# Designing a minibinder against a Bacteroidota DUF2007 protein

This site asks a binder to cover a small patch of valine, leucine and phenylalanine on a helix bordered by amides, acids and a serine. Burying nonpolar surface is generally favorable, but any polar group that loses its water along the way needs a new partner. The target is a DUF2007 domain-containing protein from unclassified Bacteroidota, possibly one domain of it, and the binder has 94 residues.

Target sequence: MTAAVNQDWIRVYVSELEHKINIVKAVLEDNQIAAFEVNKKDSAYTFIGEIELYVHENDAVLAKFLINSNQL

Starting design: DDDDEDEEIKELLEKLEKIAEEEENPGNKRVARTLIRMLKALPQNDNNPDFIDDVKAYVAESKEEGELSAEFLKIIERILKILEKKAKKKKKKD

Here is the predicted structure of the unmutated complex.
């Protein structure tokens, strides 16, 4: 899997709270940063697990700065 | 005066964007564009000194890696000084 990806996606945010994920996605979208989520929450016990957000490696520094400066 | 400082920052950001557009090295171009977006984001957070310091750290790292021209650095340093000045004015209003 990782060896087949020529353009790396970097995890920039992890939260168990969907509303925080949605806020971060909005901030990144406002800055034209593409992001995708990986939902690792348990389907039966939704308080178990987390949601991860990934961006392209070229956007990682900016994405992390935006997340931090928006106090997320 | 706050309006004059905002106009100066706008003009300086336009100069940075032109330098970034003319940059031929793709890596250096990306660093320049990242810094420009960071600078634009600082006023949206009331020029919080902690985040200004974060931008300064990235500038220092980028300078050490040889990714920034002297002209770009001079303009960035001017913008950061203005933003720090605005941050101090914000604290005094309390």
């Amino acid at each position: 899997m990782t060896a087949a990806v020529n353009q790396d996606w970097i995890r920039v945010y992890v939260s168990e709270l969907e509303h925080k994920i949605n806020i971060v996605k909005a901030v990144l979208e406002d800055n034209q940063i593409a992001a995708f989520e990986v939902n690792k929450k348990d389907s039966a016990y939704t308080f178990i697990g987390e949601i991860e957000l990934y961006v392209h490696e070229n956007d990682a520094v900016l994405a992390k700065f935006l997340i931090n400066s928006n106090q997320l | 005066d706050d309006d004059d400082e905002d106009e100066e920052i706008k003009e300086l950001l336009e100069k940075l964007e032109k330098i970034a557009e003319e940059e031929e090295n793709p890596g250096n171009k990306r660093v320049a564009r990242t810094l420009i977006r960071m600078l634009k984001a600082l006023p949206q957070n009331d020029n919080n000194p902690d985040f200004i310091d974060d931008v300064k750290a990235y500038v220092a790292e980028s300078k050490e890696e040889g990714e920034l021209s002297a002209e770009f650095l001079k303009i960035i340093e001017r913008i950061l000084k203005i933003l720090e000045k605005k941050a101090k004015k914000k604290k005094k209003k309390d």

All structures here are modeled, and every verdict on binding is a prediction drawn from those models, with nothing measured.

At the start, binder helix 2 places R30 by target N58, T34 and R37 by target L62, M38 and L42 by target F65, and N45 by target S69. From helix 3, binder F51, D54 and V55 gather around target F65, while binder Y58 lies against target V61.

## The nonpolar patch

Round 1 makes the substitution Y58E in helix 3 and comes out far behind the starting design in the prediction. The tyrosine rests on target V61, whereas the glutamate variant has no reliable docked structure. A charged carboxylate is probably a poor replacement for an aromatic ring over valine.

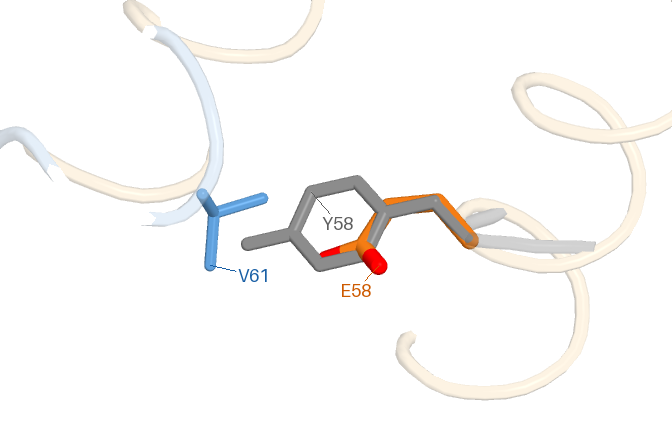
Y58E near target V61, with the variant laid onto the earlier pose, the old side chain in gray, the new in orange and the target in blue. Each close-up shows one of several predicted models, with close polar atoms joined by dashes; the text counts only contacts that most of the models share.

Round 2, E24K+A41I, comes out ahead in the prediction and becomes the best design so far. In helix 2, alanine only grazes target F65 and L66, while isoleucine fits against both. Binder position 24, in a loop, has no lasting target contact before or after. Fuller nonpolar packing is the likelier explanation, although neither substitution is tested alone.

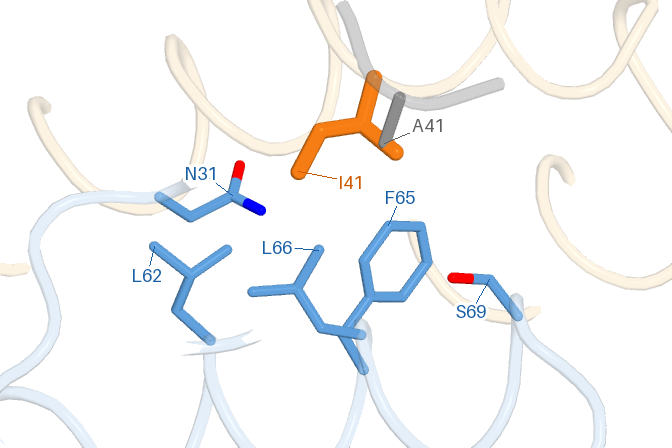
A41I among target N31, L62, F65, L66 and S69.

## The target's C-terminal edge

With N45K in helix 2, round 3 moves ahead in the prediction, and the lysine is kept. By this stage the asparagine only brushes target S69. Lysine lies along that serine and hydrogen-bonds to target N70, suggesting that its extra reach suits this polar edge.

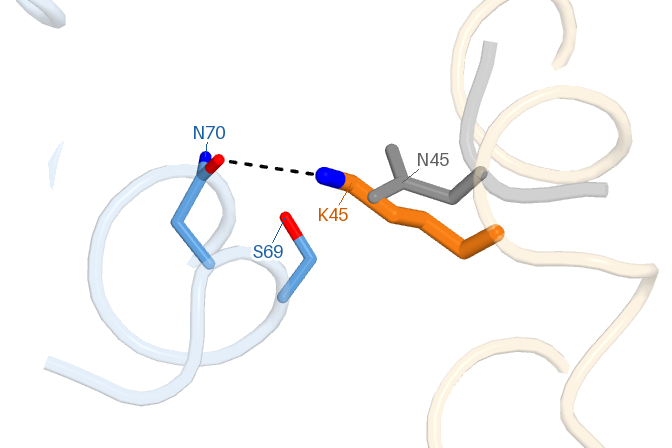
N45K beside target S69 and N70.

Round 4 brings D50R+D54N to helix 3 and comes out ahead in the prediction, so both are carried forward. Binder D50 has no consistent partner, but R50 hydrogen-bonds to the backbone of target S69 and to target Q71, against which it also rests. Binder N54 stays on target F65 and moves its hydrogen bond from target N68 to S69.

Elsewhere, binder R37 gains a salt bridge to target D59, binder K45 loses its packing and hydrogen bond, and binder F51 leaves target N68. Arginine's long reach as a donor may be what helps, as may the removal of negative charge, but the gain belongs to the pair.

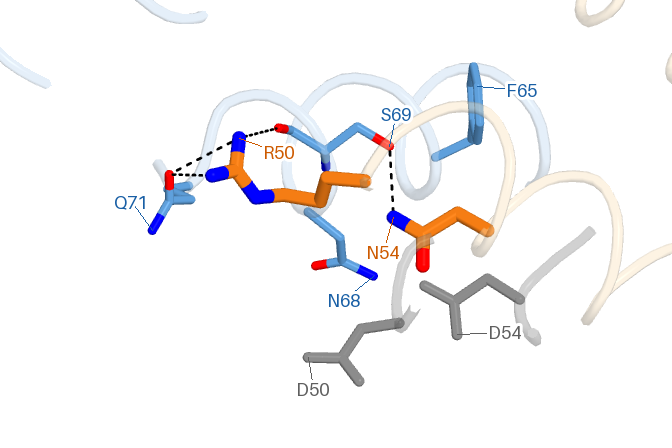
D50R+D54N with target F65, N68, S69 and Q71.

## The center of the interface

In round 5, M38I falls far behind the best design so far in the prediction. The methionine in helix 2 contacts target F65, and the variant cannot be placed on the target with confidence. Both side chains are nonpolar, so shape is the likely issue: isoleucine branches near the backbone and lacks methionine's flexible reach.

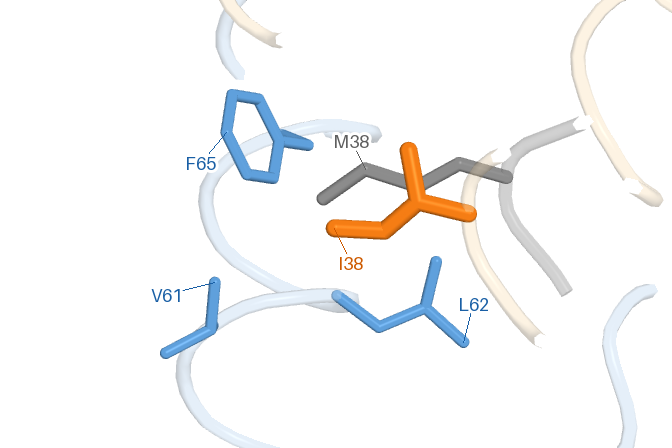
M38I facing target V61, L62 and F65.

Round 6 combines R37K+V55A, and the prediction puts it far behind. Binder K37 still touches target L62 but lacks arginine's salt bridge to target D59 and hydrogen bond to the backbone of target N31. Binder A55 scarcely reaches target F65, which valine covers. Either loss could matter, since lysine keeps the charge without arginine's spread of donors and alanine offers less nonpolar surface.

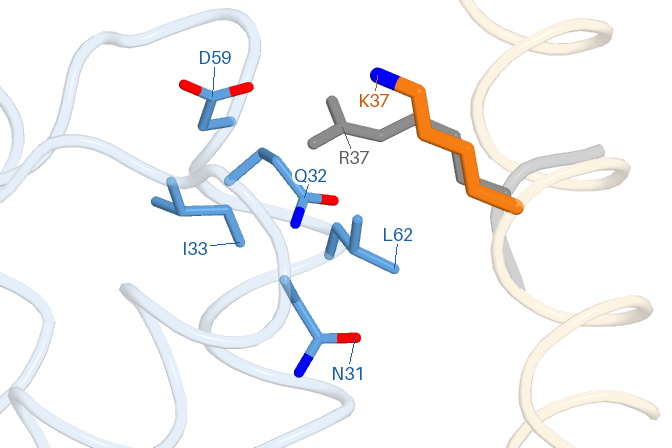
R37K with target N31, Q32, I33, D59 and L62.

## Around target S69, N70 and Q71

K45F+R50S, in round 7, trails by a wide margin in the prediction. Beforehand, binder K45 only skims target N70, while binder R50 bonds to target S69 and Q71. The variant yields no dependable pose. Serine is presumably too short to stand in for arginine, though the phenylalanine may contribute.

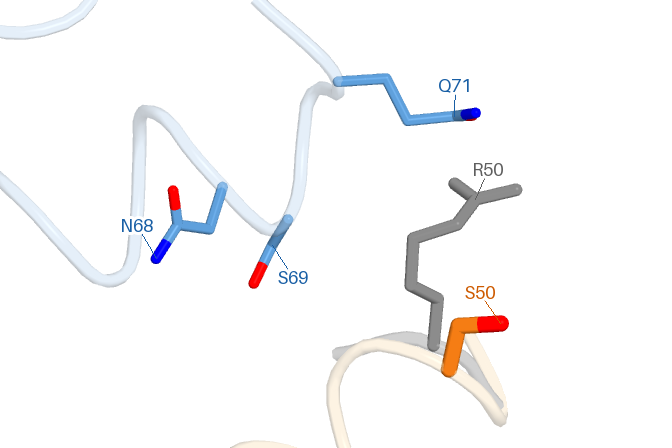
R50S near target N68, S69 and Q71, with the variant laid onto the earlier pose.

Round 8 tests R50Y alone, and it comes out far behind in the prediction. Tyrosine makes only glancing contact with target N68, and arginine's bonds to target S69 and Q71 disappear. So do the links from binder R37 to target D59 and binder N54 to target S69. New packing by binder M38, K45 and F51 does not compensate. This isolates position 50 and suggests that bulk cannot replace arginine's hydrogen bonding.

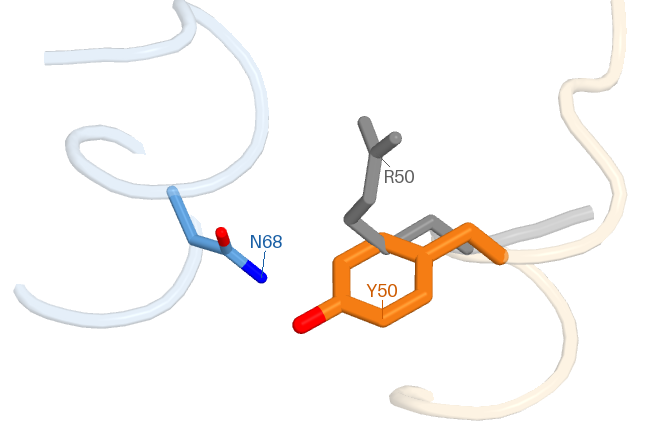
R50Y beside target N68, with the old binder laid onto the new pose.

Round 9, K45Y, comes out about level in the prediction, and lysine stays. Tyrosine settles against target N70, which lysine hardly reaches, and binder I41 adds contact with target N31 and L62. The contacts do not explain why this extra packing brings no gain.

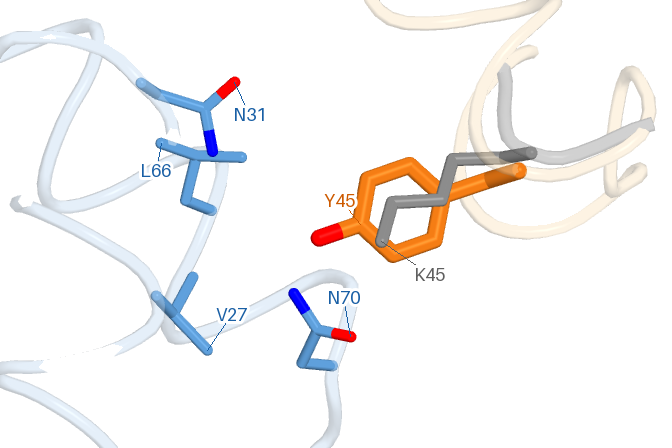
K45Y with target V27, N31, L66 and N70.

## The patch and its polar borders

In round 10, T34S+R50N lands far behind in the prediction. Binder T34 sits against target V61 and L62, and binder R50 holds the C-terminal edge, but the variant has no trustworthy pose. Serine lacks threonine's methyl group and asparagine lacks arginine's length and charge, so either could be responsible.

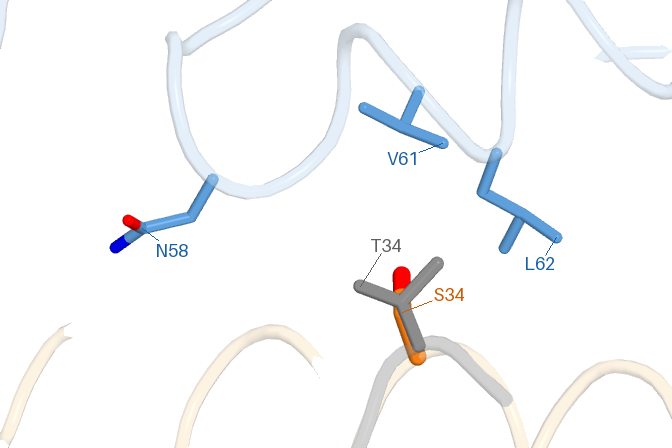
T34S near target N58, V61 and L62, with the variant laid onto the earlier pose.

The prediction for round 11, R50A+V55I, also places it far behind. Binder I55 touches target F65 as valine does, while binder A50 loses arginine's hydrogen bonds and just brushes target S69. The contacts point to position 50, without showing that the isoleucine is harmless.

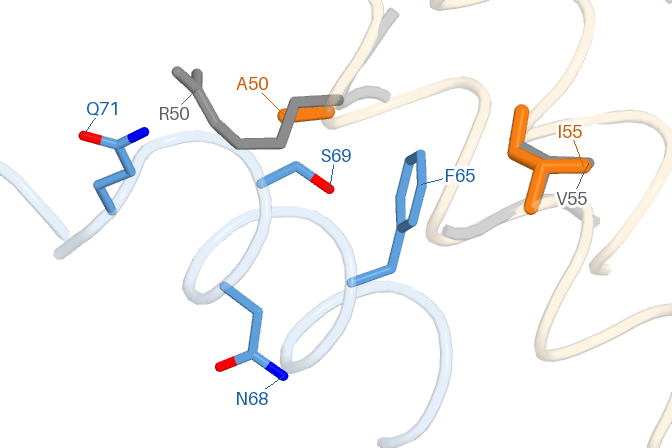
R50A+V55I with target F65, N68, S69 and Q71.

Round 12 pairs R30H+F51M and comes out a long way behind in the prediction. Histidine remains against target N58 but drops arginine's hydrogen bond to it. Methionine retains phenylalanine's contact with target F65 and S69 but not N70. The shorter donor, the missing ring or both may account for the decline.

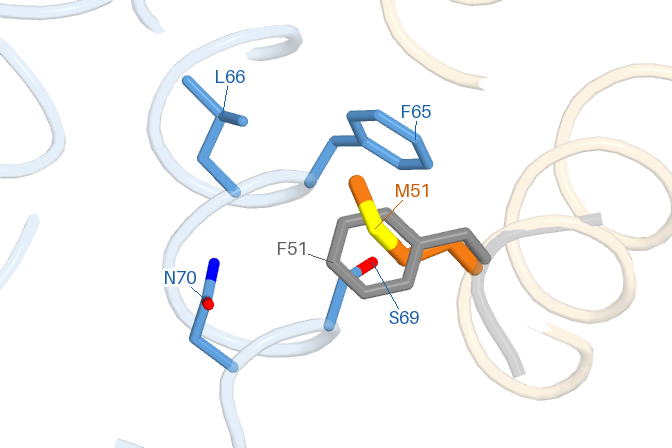
F51M among target F65, L66, S69 and N70.

R50Q+Y58W leaves round 13 far behind in the prediction. The original residues engage target S69 and Q71 at one end of the site and target V61 at the other, and no convincing pose emerges for the variant. Glutamine can donate hydrogen bonds but is shorter than arginine and neutral, while tryptophan may be too large for the tyrosine's place.

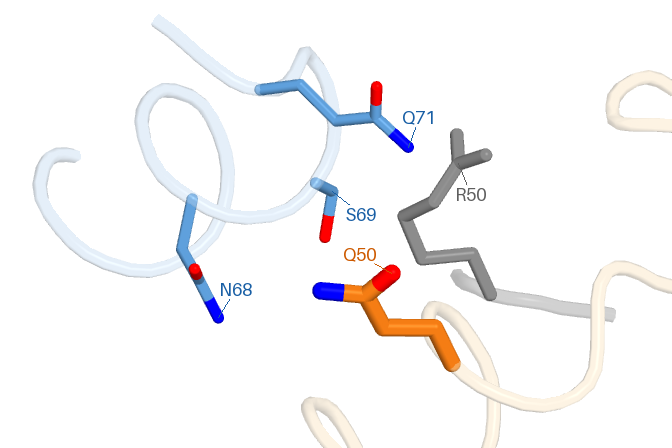
R50Q beside target N68, S69 and Q71.

## Basic side chains around the rim

Round 14 makes K45R and finishes roughly even in the prediction, so lysine is retained. Lysine grazes target N70, and arginine makes similarly faint contact with target N31 and N70. Together with K45Y, this suggests that binder position 45 is tolerant once R50 and N54 are present.

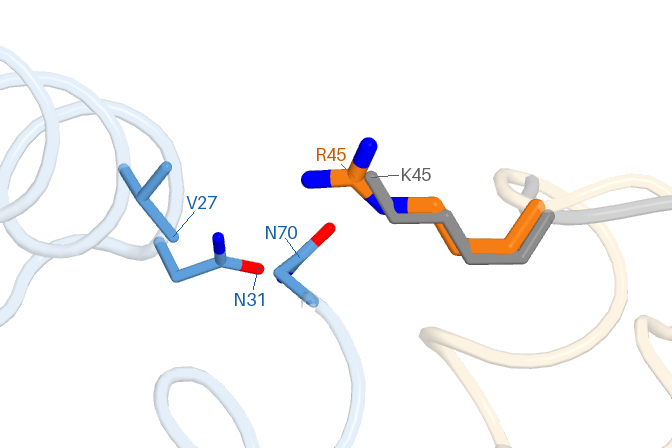
K45R with target V27, N31 and N70.

Round 15, R30K+R50E, comes out far behind in the prediction. Binder K30 preserves both the packing and the hydrogen bond with target N58, but binder E50 finds no steady partner, and binder N54 loses its bond to target S69. New contacts from binder M38 to target V61 and binder K45 to target N70 do not rescue the design. The charge reversal is the likelier cause, since a carboxylate cannot donate hydrogen bonds as arginine does.

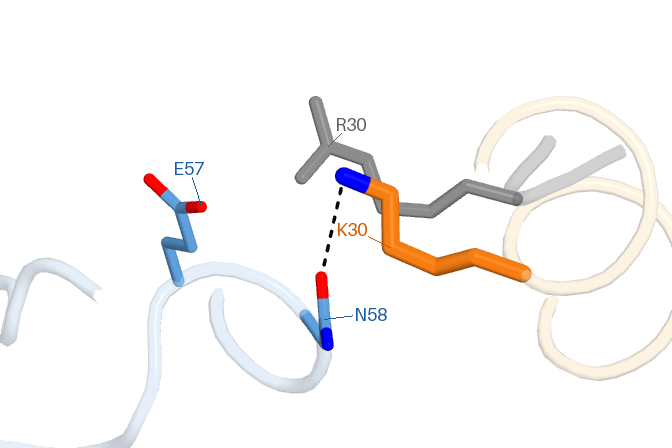
R30K beside target E57 and N58.

With R37K+F51M, round 16 drops far behind in the prediction. Lysine again keeps target L62 while losing target N31 and D59, and methodine again lets go of target N70. Binder R50 also loses its backbone bond to target S69 and its packing against Q71, and binder N54 slips off target F65. Seemingly conservative substitutions appear able to unsettle their neighbors, though these two cannot be judged separately.

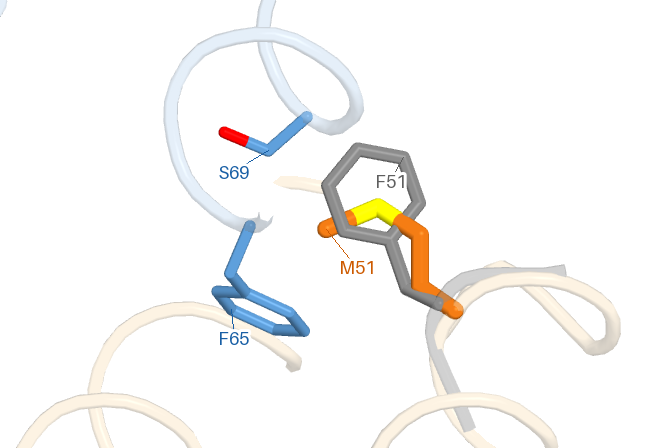
F51M near target F65 and S69, with the old binder laid onto the new pose.

## The whole interface

The best design overall comes from round 4 and carries E24K+A41I+N45K+D50R+D54N. It comes out far ahead of the start in the prediction, with a confidently modeled interface.

Final design: DDDDEDEEIKELLEKLEKIAEEEKNPGNKRVARTLIRMLKILPQKDNNPRFIDNVKAYVAESKEEGELSAEFLKIIERILKILEKKAKKKKKKD

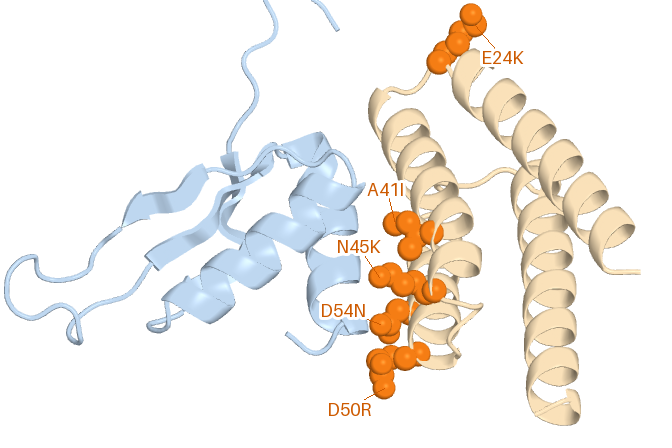
The final complex, with the target in pale blue, the binder in pale orange and side chains that differ from the start as orange spheres.

The predictions favor close nonpolar cover of target F65 by binder M38, I41, F51 and V55, with I41 also reaching target L66. Binder T34 and Y58 extend that cover over target V61, and T34 meets target L62 as well.

Around this core they favor hydrogen-bond donors: binder R50 for target S69 and Q71, binder N54 for target S69, binder R37 for target N31 and D59, and a long basic residue at binder position 30 for target N58. Binder position 45 accepts lysine, arginine or tyrosine in the final setting.

The clearest things to avoid in the binder are glutamate at 58, isoleucine at 38 and loss of the arginine at 50, as every variant that replaces it is predicted to bind far worse. With less certainty, because the evidence comes from paired substitutions, the predictions also discourage histidine at 30, lysine at 37, methionine at 51 and smaller side chains at 34 or 55.